Biochemist: A tryptophan stands out at this site on phosphomevalonate kinase from Endopterygota, sharing a helix with a glutamate and nearby arginines. We start from a helical minibinder of 88 residues.

The target sequence is: MANVPDGVPRVLLLLSGKRKCGKDFLADALLQRLGTDRAQIVRISEPIKRHWAEAMGLDLAALLGDGAYKERYRRQMIEWSDGRRQEDYGVFCRAACATIDRPICIVSDVRRQTDVRYFREAYGPETRLRTVRIEASEQVRHGRGWQFQAGVDDVQSECDLDGYAGWDLVLTNERPDGVGELLDRLVQLIEC

The starting binder is: GKEETEAFLELIKETREELEAKGVKHENLVEVLSYLFMKMALGKLSAAEEVKQAKREMTPKELEWVEGSPKMQELIRLAEEQAAKKNQ

How do they fit together?

Structural biologist: Every structure and binding outcome here is computed, and none is measured. That tryptophan is the target's W80. Helix 2 of the binder lies against it and against target W52, M56 and Y73, while helix 1 covers the target stretch from H51 to G57. Each candidate is made from the best design so far, the incumbent, and compared with it.

Biochemist: What does E50D do, in helix 3 of the binder?

Structural biologist: It is predicted to impair binding. E50 has no lasting contact with the target, yet with the shorter aspartate the binder cannot be placed reliably. The contacts don't explain this.

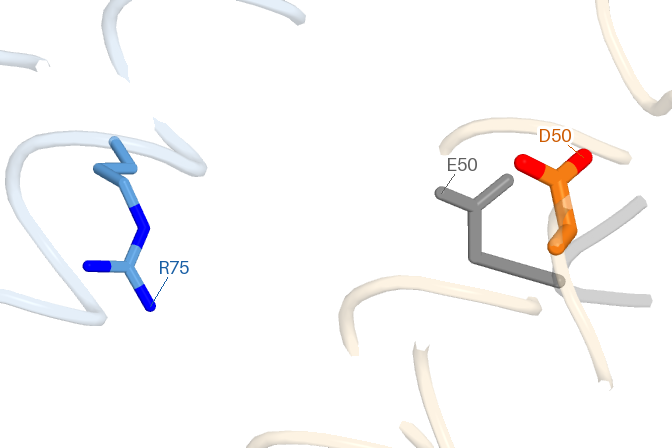
E50D near target R75, with the old side chain in gray, the new one in orange and target residues in blue. Only one of the repeated predictions is pictured each time, with dashes for its possible hydrogen bonds; the text goes by what most predictions agree on, which may be fewer bonds.

Biochemist: And I12W, in helix 1?

Structural biologist: That candidate is inferior by the score. I12 rests against target A55 and M56, and with tryptophan the docking becomes uncertain. The large indole may not fit where a compact aliphatic side chain does.

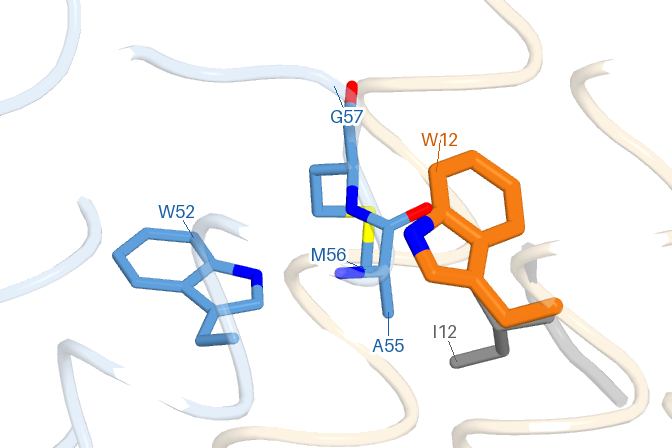
I12W overlaid on the earlier pose, beside target W52, A55, M56 and G57.

Biochemist: What about F37Y, in helix 2?

Structural biologist: Predicted binding is greatly improved, and this becomes the incumbent. F37 sits among target W52, M56 and W80. Tyrosine keeps a ring against M56 and W80, and both touches and hydrogen-bonds to target H51. The added hydroxyl plausibly fixes the ring at the polar rim of a hydrophobic patch. Elsewhere, binder V30, Y35 and L42 gain contact with target M56, Q76 and G83, respectively, while binder L9 leaves H51 and binder K13 loses its salt bridge to target E54.

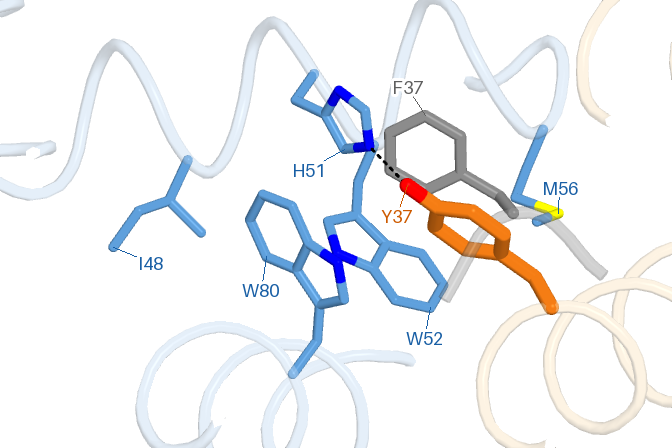
F37Y among target I48, H51, W52, M56 and W80.

Biochemist: How does L33M fare together with Y37F?

Structural biologist: The pair is predicted to impair binding severely. L33, also in helix 2, only grazes target M56, whereas Y37 supplies the hydrogen bond to H51. No dependable complex emerges. Losing the hydroxyl is the likely cause, given the previous comparison, though methionine may contribute.

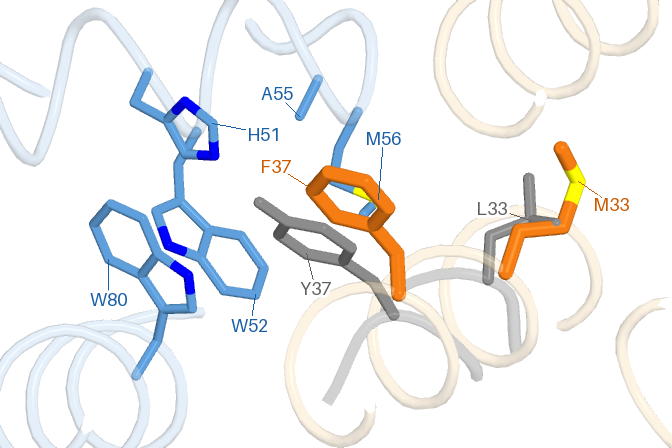
Y37F and L33M overlaid on the earlier pose, with target H51, W52, A55, M56 and W80.

Biochemist: What happens with E31D, in the same helix?

Structural biologist: Predicted binding is essentially unchanged, so the incumbent stays. E31 brushes target Q76, and aspartate forms a salt bridge with target R72. A new ion pair need not bring a net gain, perhaps because both charges give up some hydration to form it.

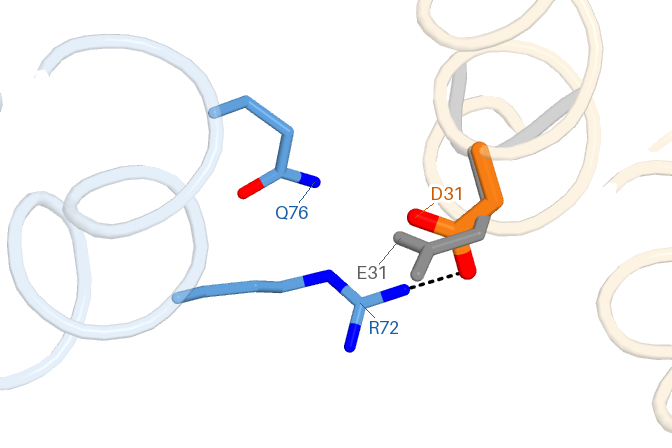
E31D beside target R72 and Q76.

Biochemist: And E27W with M38Y, both in helix 2?

Structural biologist: Far inferior by the score. E27 lightly contacts target R72, while M38 nestles among target W52, Q76, E79 and W80. With both aromatics, the binder has no trustworthy placement. A rigid tyrosine may crowd the space that flexible methionine fills, but the two effects can't be separated.

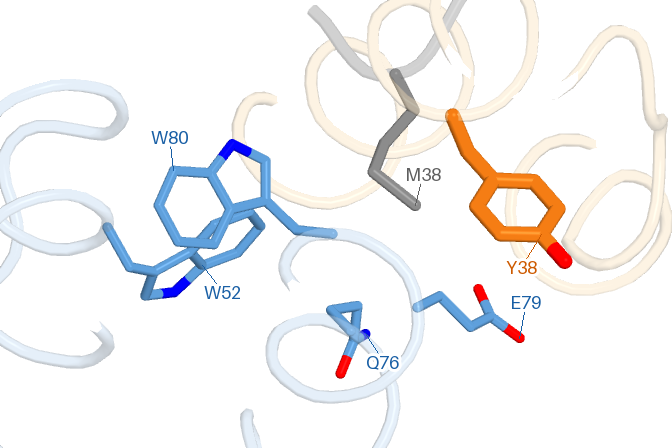
M38Y among target W52, Q76, E79 and W80.

Biochemist: What about Y35T with M38I?

Structural biologist: Together they are predicted to improve binding, and both carry forward. Y35 leans on target Q76, whereas threonine makes no persistent contact. I38 retains target W52, Q76 and E79 but lets go of W80. Binder Y37 gains a hydrogen bond to W80, binder H26 meets target G57, and binder L9 loses target A55. Smaller side chains may let helix 2 settle better, though neither change can be credited alone.

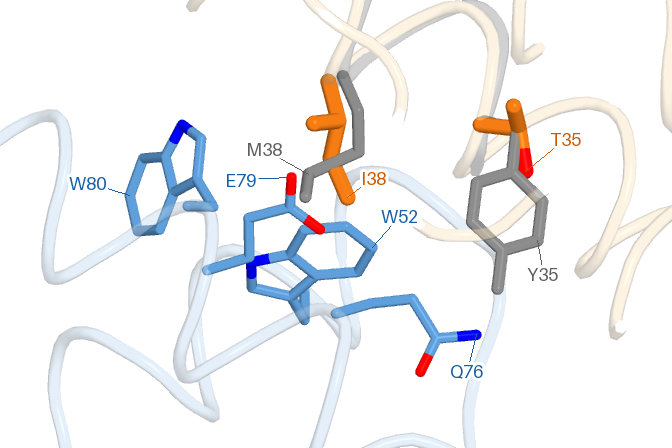
M38I and Y35T with target W52, Q76, E79 and W80.

Biochemist: Suppose Y37F is combined with E50D.

Structural biologist: Predicted binding is sharply reduced, and the bound arrangement is in doubt. Y37 now hydrogen-bonds to both target H51 and W80, which phenylalanine cannot do. Binder E50 still has no regular partner, but E50D is unfavorable by itself in the starting design, so both changes may matter.

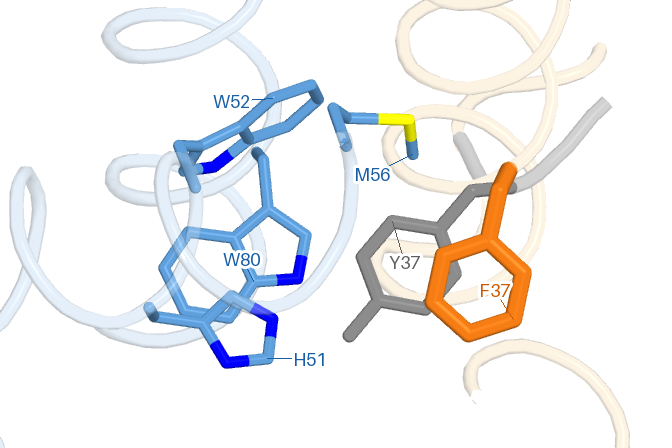
Y37F overlaid on the earlier pose, among target H51, W52, M56 and W80.

Biochemist: How do V30M and L33R fare, in helix 2?

Structural biologist: They are much inferior by the score. V30 fits against target M56, L58 and Y73, and L33 just reaches M56. The candidate finds no convincing position on the target. Methionine could be too long, or arginine could bring an unpaired charge to a nonpolar surface.

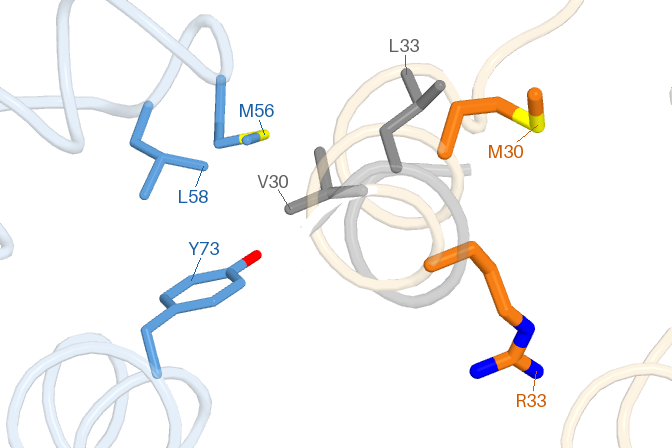
V30M and L33R overlaid on the earlier pose, near target M56, L58 and Y73.

Biochemist: And E31D with L42M?

Structural biologist: The score is about level, and neither is kept. In this incumbent, E31 already forms a salt bridge with target R72, and aspartate preserves it. Further along helix 2, methionine contacts target E79 and G83 just as leucine does. Similar chemistry and the same partners fit the similar result.

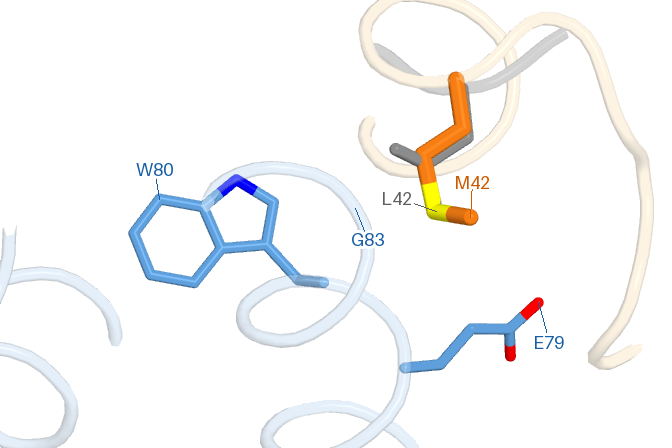
L42M beside target E79, W80 and G83.

Biochemist: What does E31R do?

Structural biologist: It is predicted to impair binding greatly. The acid paired with target R72 becomes a positive side chain, and the complex is no longer modelled with confidence. Repulsion replacing attraction is the natural inference, especially as either acid is tolerated here.

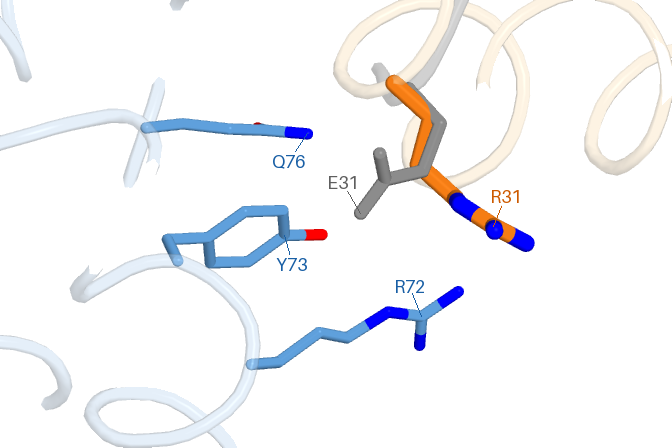
E31R near target R72, Y73 and Q76.

Biochemist: And S46E, in the loop after helix 2?

Structural biologist: Predicted binding is strongly reduced. S46 has no consistent target contact, and glutamate leaves the docking unresolved, so the contacts offer no explanation. Repulsion from target E79 or a disturbed loop is only a guess.

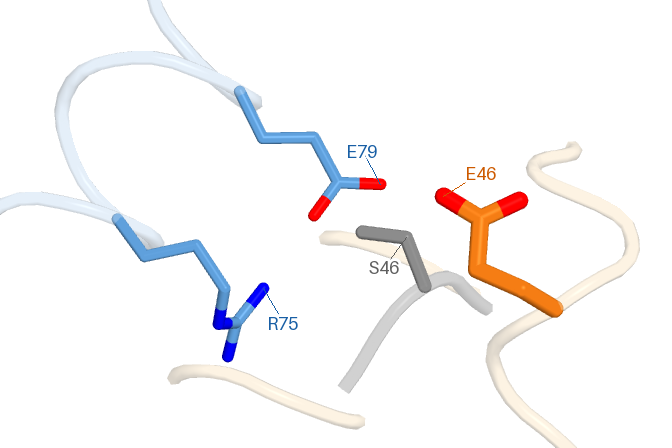
S46E overlaid on the earlier pose, near target R75 and E79.

Biochemist: What about L9Y with Y37R?

Structural biologist: By the score, that is far inferior. L9, in helix 1, only skims target H51 and A55. Y37 lies against target H51, W52, M56 and W80, hydrogen-bonding to the histidine and W80. The candidate has no reliable bound structure. Arginine can donate hydrogen bonds but probably replaces that ring poorly, and extra bulk at binder position 9 may also count.

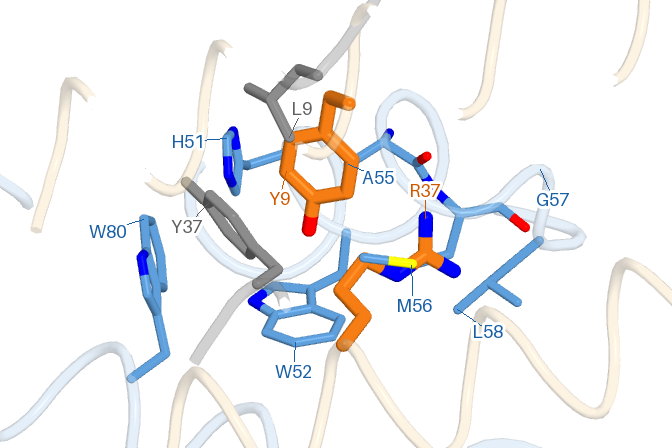
Y37R and L9Y overlaid on the earlier pose, with target H51, W52, A55, M56 and W80.

Biochemist: How does A47Y fare, in the binder's loop?

Structural biologist: It leaves predicted binding about the same and isn't carried forward. Neither alanine nor tyrosine engages the target steadily, so the ring seems to be accommodated without adding anything.

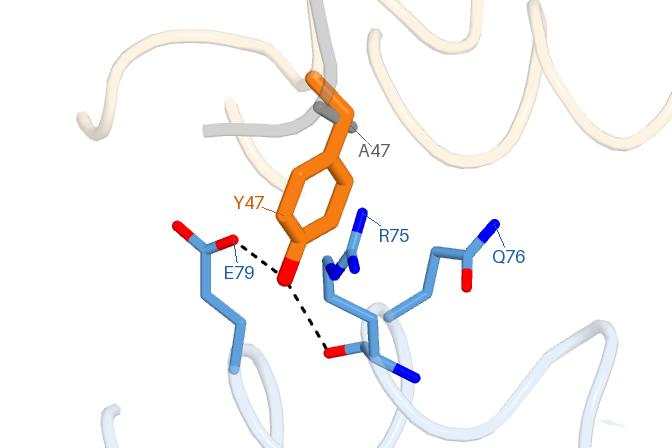
A47Y near target R75, Q76 and E79.

Biochemist: And E31D with A41D, in helix 2?

Structural biologist: This candidate is superior by the score and becomes the incumbent. A41 scarcely reaches target W80, but aspartate hydrogen-bonds to it and forms a salt bridge with target R84. Binder D31 keeps the bridge to target R72 and adds a hydrogen bond to Q76. Binder L9, H26 and S34 gain contact with target A55, L58 and Q76, respectively. In exchange, Y37 loses its hydrogen bond to W80, I38 leaves Q76, and L42 leaves E79. A carboxylate suits an indole NH beside an arginine, and the earlier level results with E31D point toward A41D, but that change never appears alone.

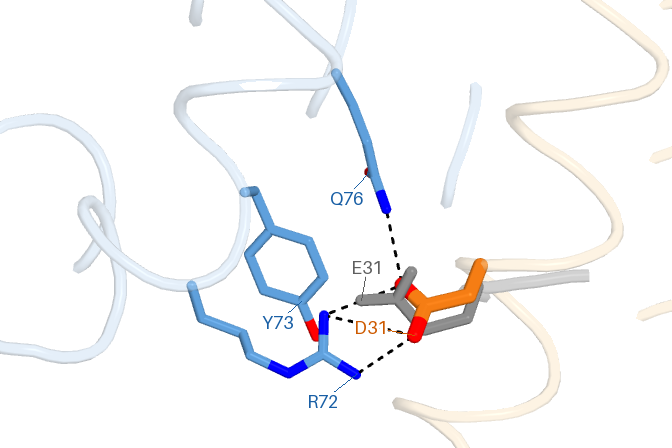
E31D beside target R72, Y73 and Q76.

Biochemist: What happens with E27I?

Structural biologist: Predicted binding is much reduced. E27 makes only glancing contact with target R72 and Y73, yet isoleucine leaves the binder's placement uncertain. Both hydrophobic replacements at this position occur in much inferior candidates, so an acid near R72 may help without a steady salt bridge.

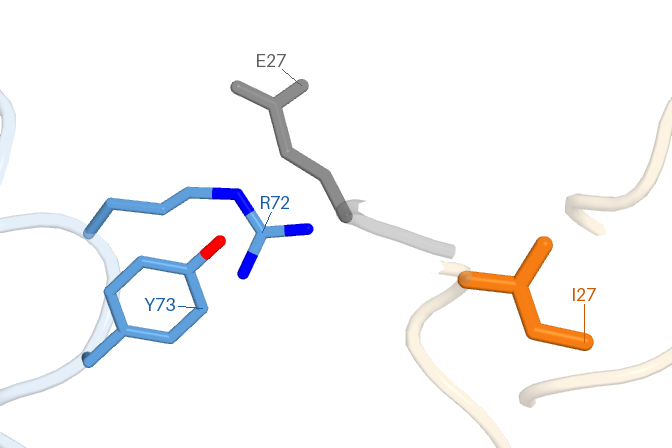
E27I overlaid on the earlier pose, near target R72 and Y73.

Biochemist: And N28Q with L42Y, in helix 2?

Structural biologist: They are predicted to impair binding substantially. N28 brushes target R72, and glutamine loses that touch. L42 lies against target W80, G83 and R84; tyrosine trades R84 for E79 and hydrogen-bonds to the W80 backbone. Binder I38 regains target Q76, but the contacts recently gained by binder L9, H26 and S34 disappear. The larger ring may shift the binder, making a local bond at the expense of the wider fit, although N28Q could share the blame.

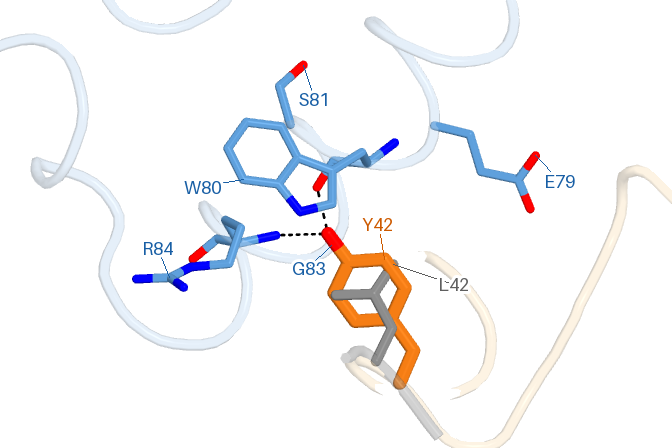
L42Y among target E79, W80, S81, G83 and R84.

Biochemist: Which design is best overall?

Structural biologist: The one carrying E31D, Y35T, F37Y, M38I and A41D. It is far superior to the start by the score, and its interface is predicted with confidence.

Its sequence is: GKEETEAFLELIKETREELEAKGVKHENLVDVLSTLYIKMDLGKLSAAEEVKQAKREMTPKELEWVEGSPKMQELIRLAEEQAAKKNQ

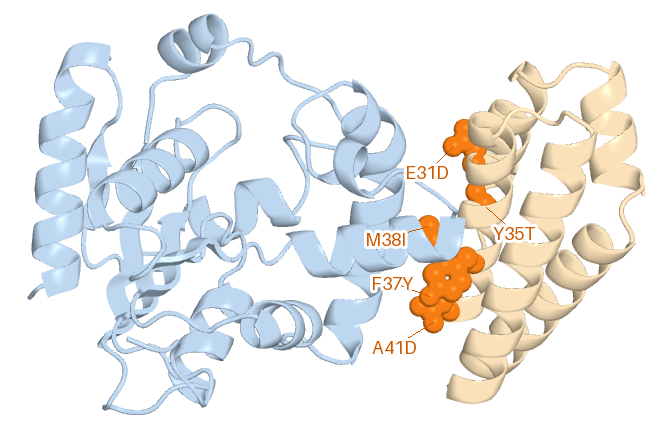
The whole final complex, with the target in pale blue, the binder in pale orange and side chains that differ from the start as orange spheres.

Biochemist: So what does this target want from a binder?

Structural biologist: The predictions favor an interface carried by helix 2, with a hydrophobic middle flanked by acids. The clearest preference is tyrosine at binder position 37, its ring against target W52, M56 and W80 and its hydroxyl paired with H51. Around it they favor moderately sized nonpolar side chains: V30 against target M56, L58 and Y73, I38 against target W52, E79 and W80, and L42 against target W80, G83 and R84. Binder S34 hydrogen-bonds to target Q76, and binder L9, R16 and H26 cover the edge formed by target A55, M56 and L58.

For the target's arginines, the predictions favor either acid at binder position 31, facing R72, and aspartate at 41, facing R84 and W80. The support for D41, like that for T35 and I38, comes from paired changes.

They disfavor losing the tyrosine at 37, a positive charge at 31, isoleucine at 27 and tryptophan at 12. Paired changes also caution against tyrosine at 38 or 42, and against methionine at 30 with arginine at 33. Even binder positions without steady contacts need care, since S46E and E50D both reduce predicted binding.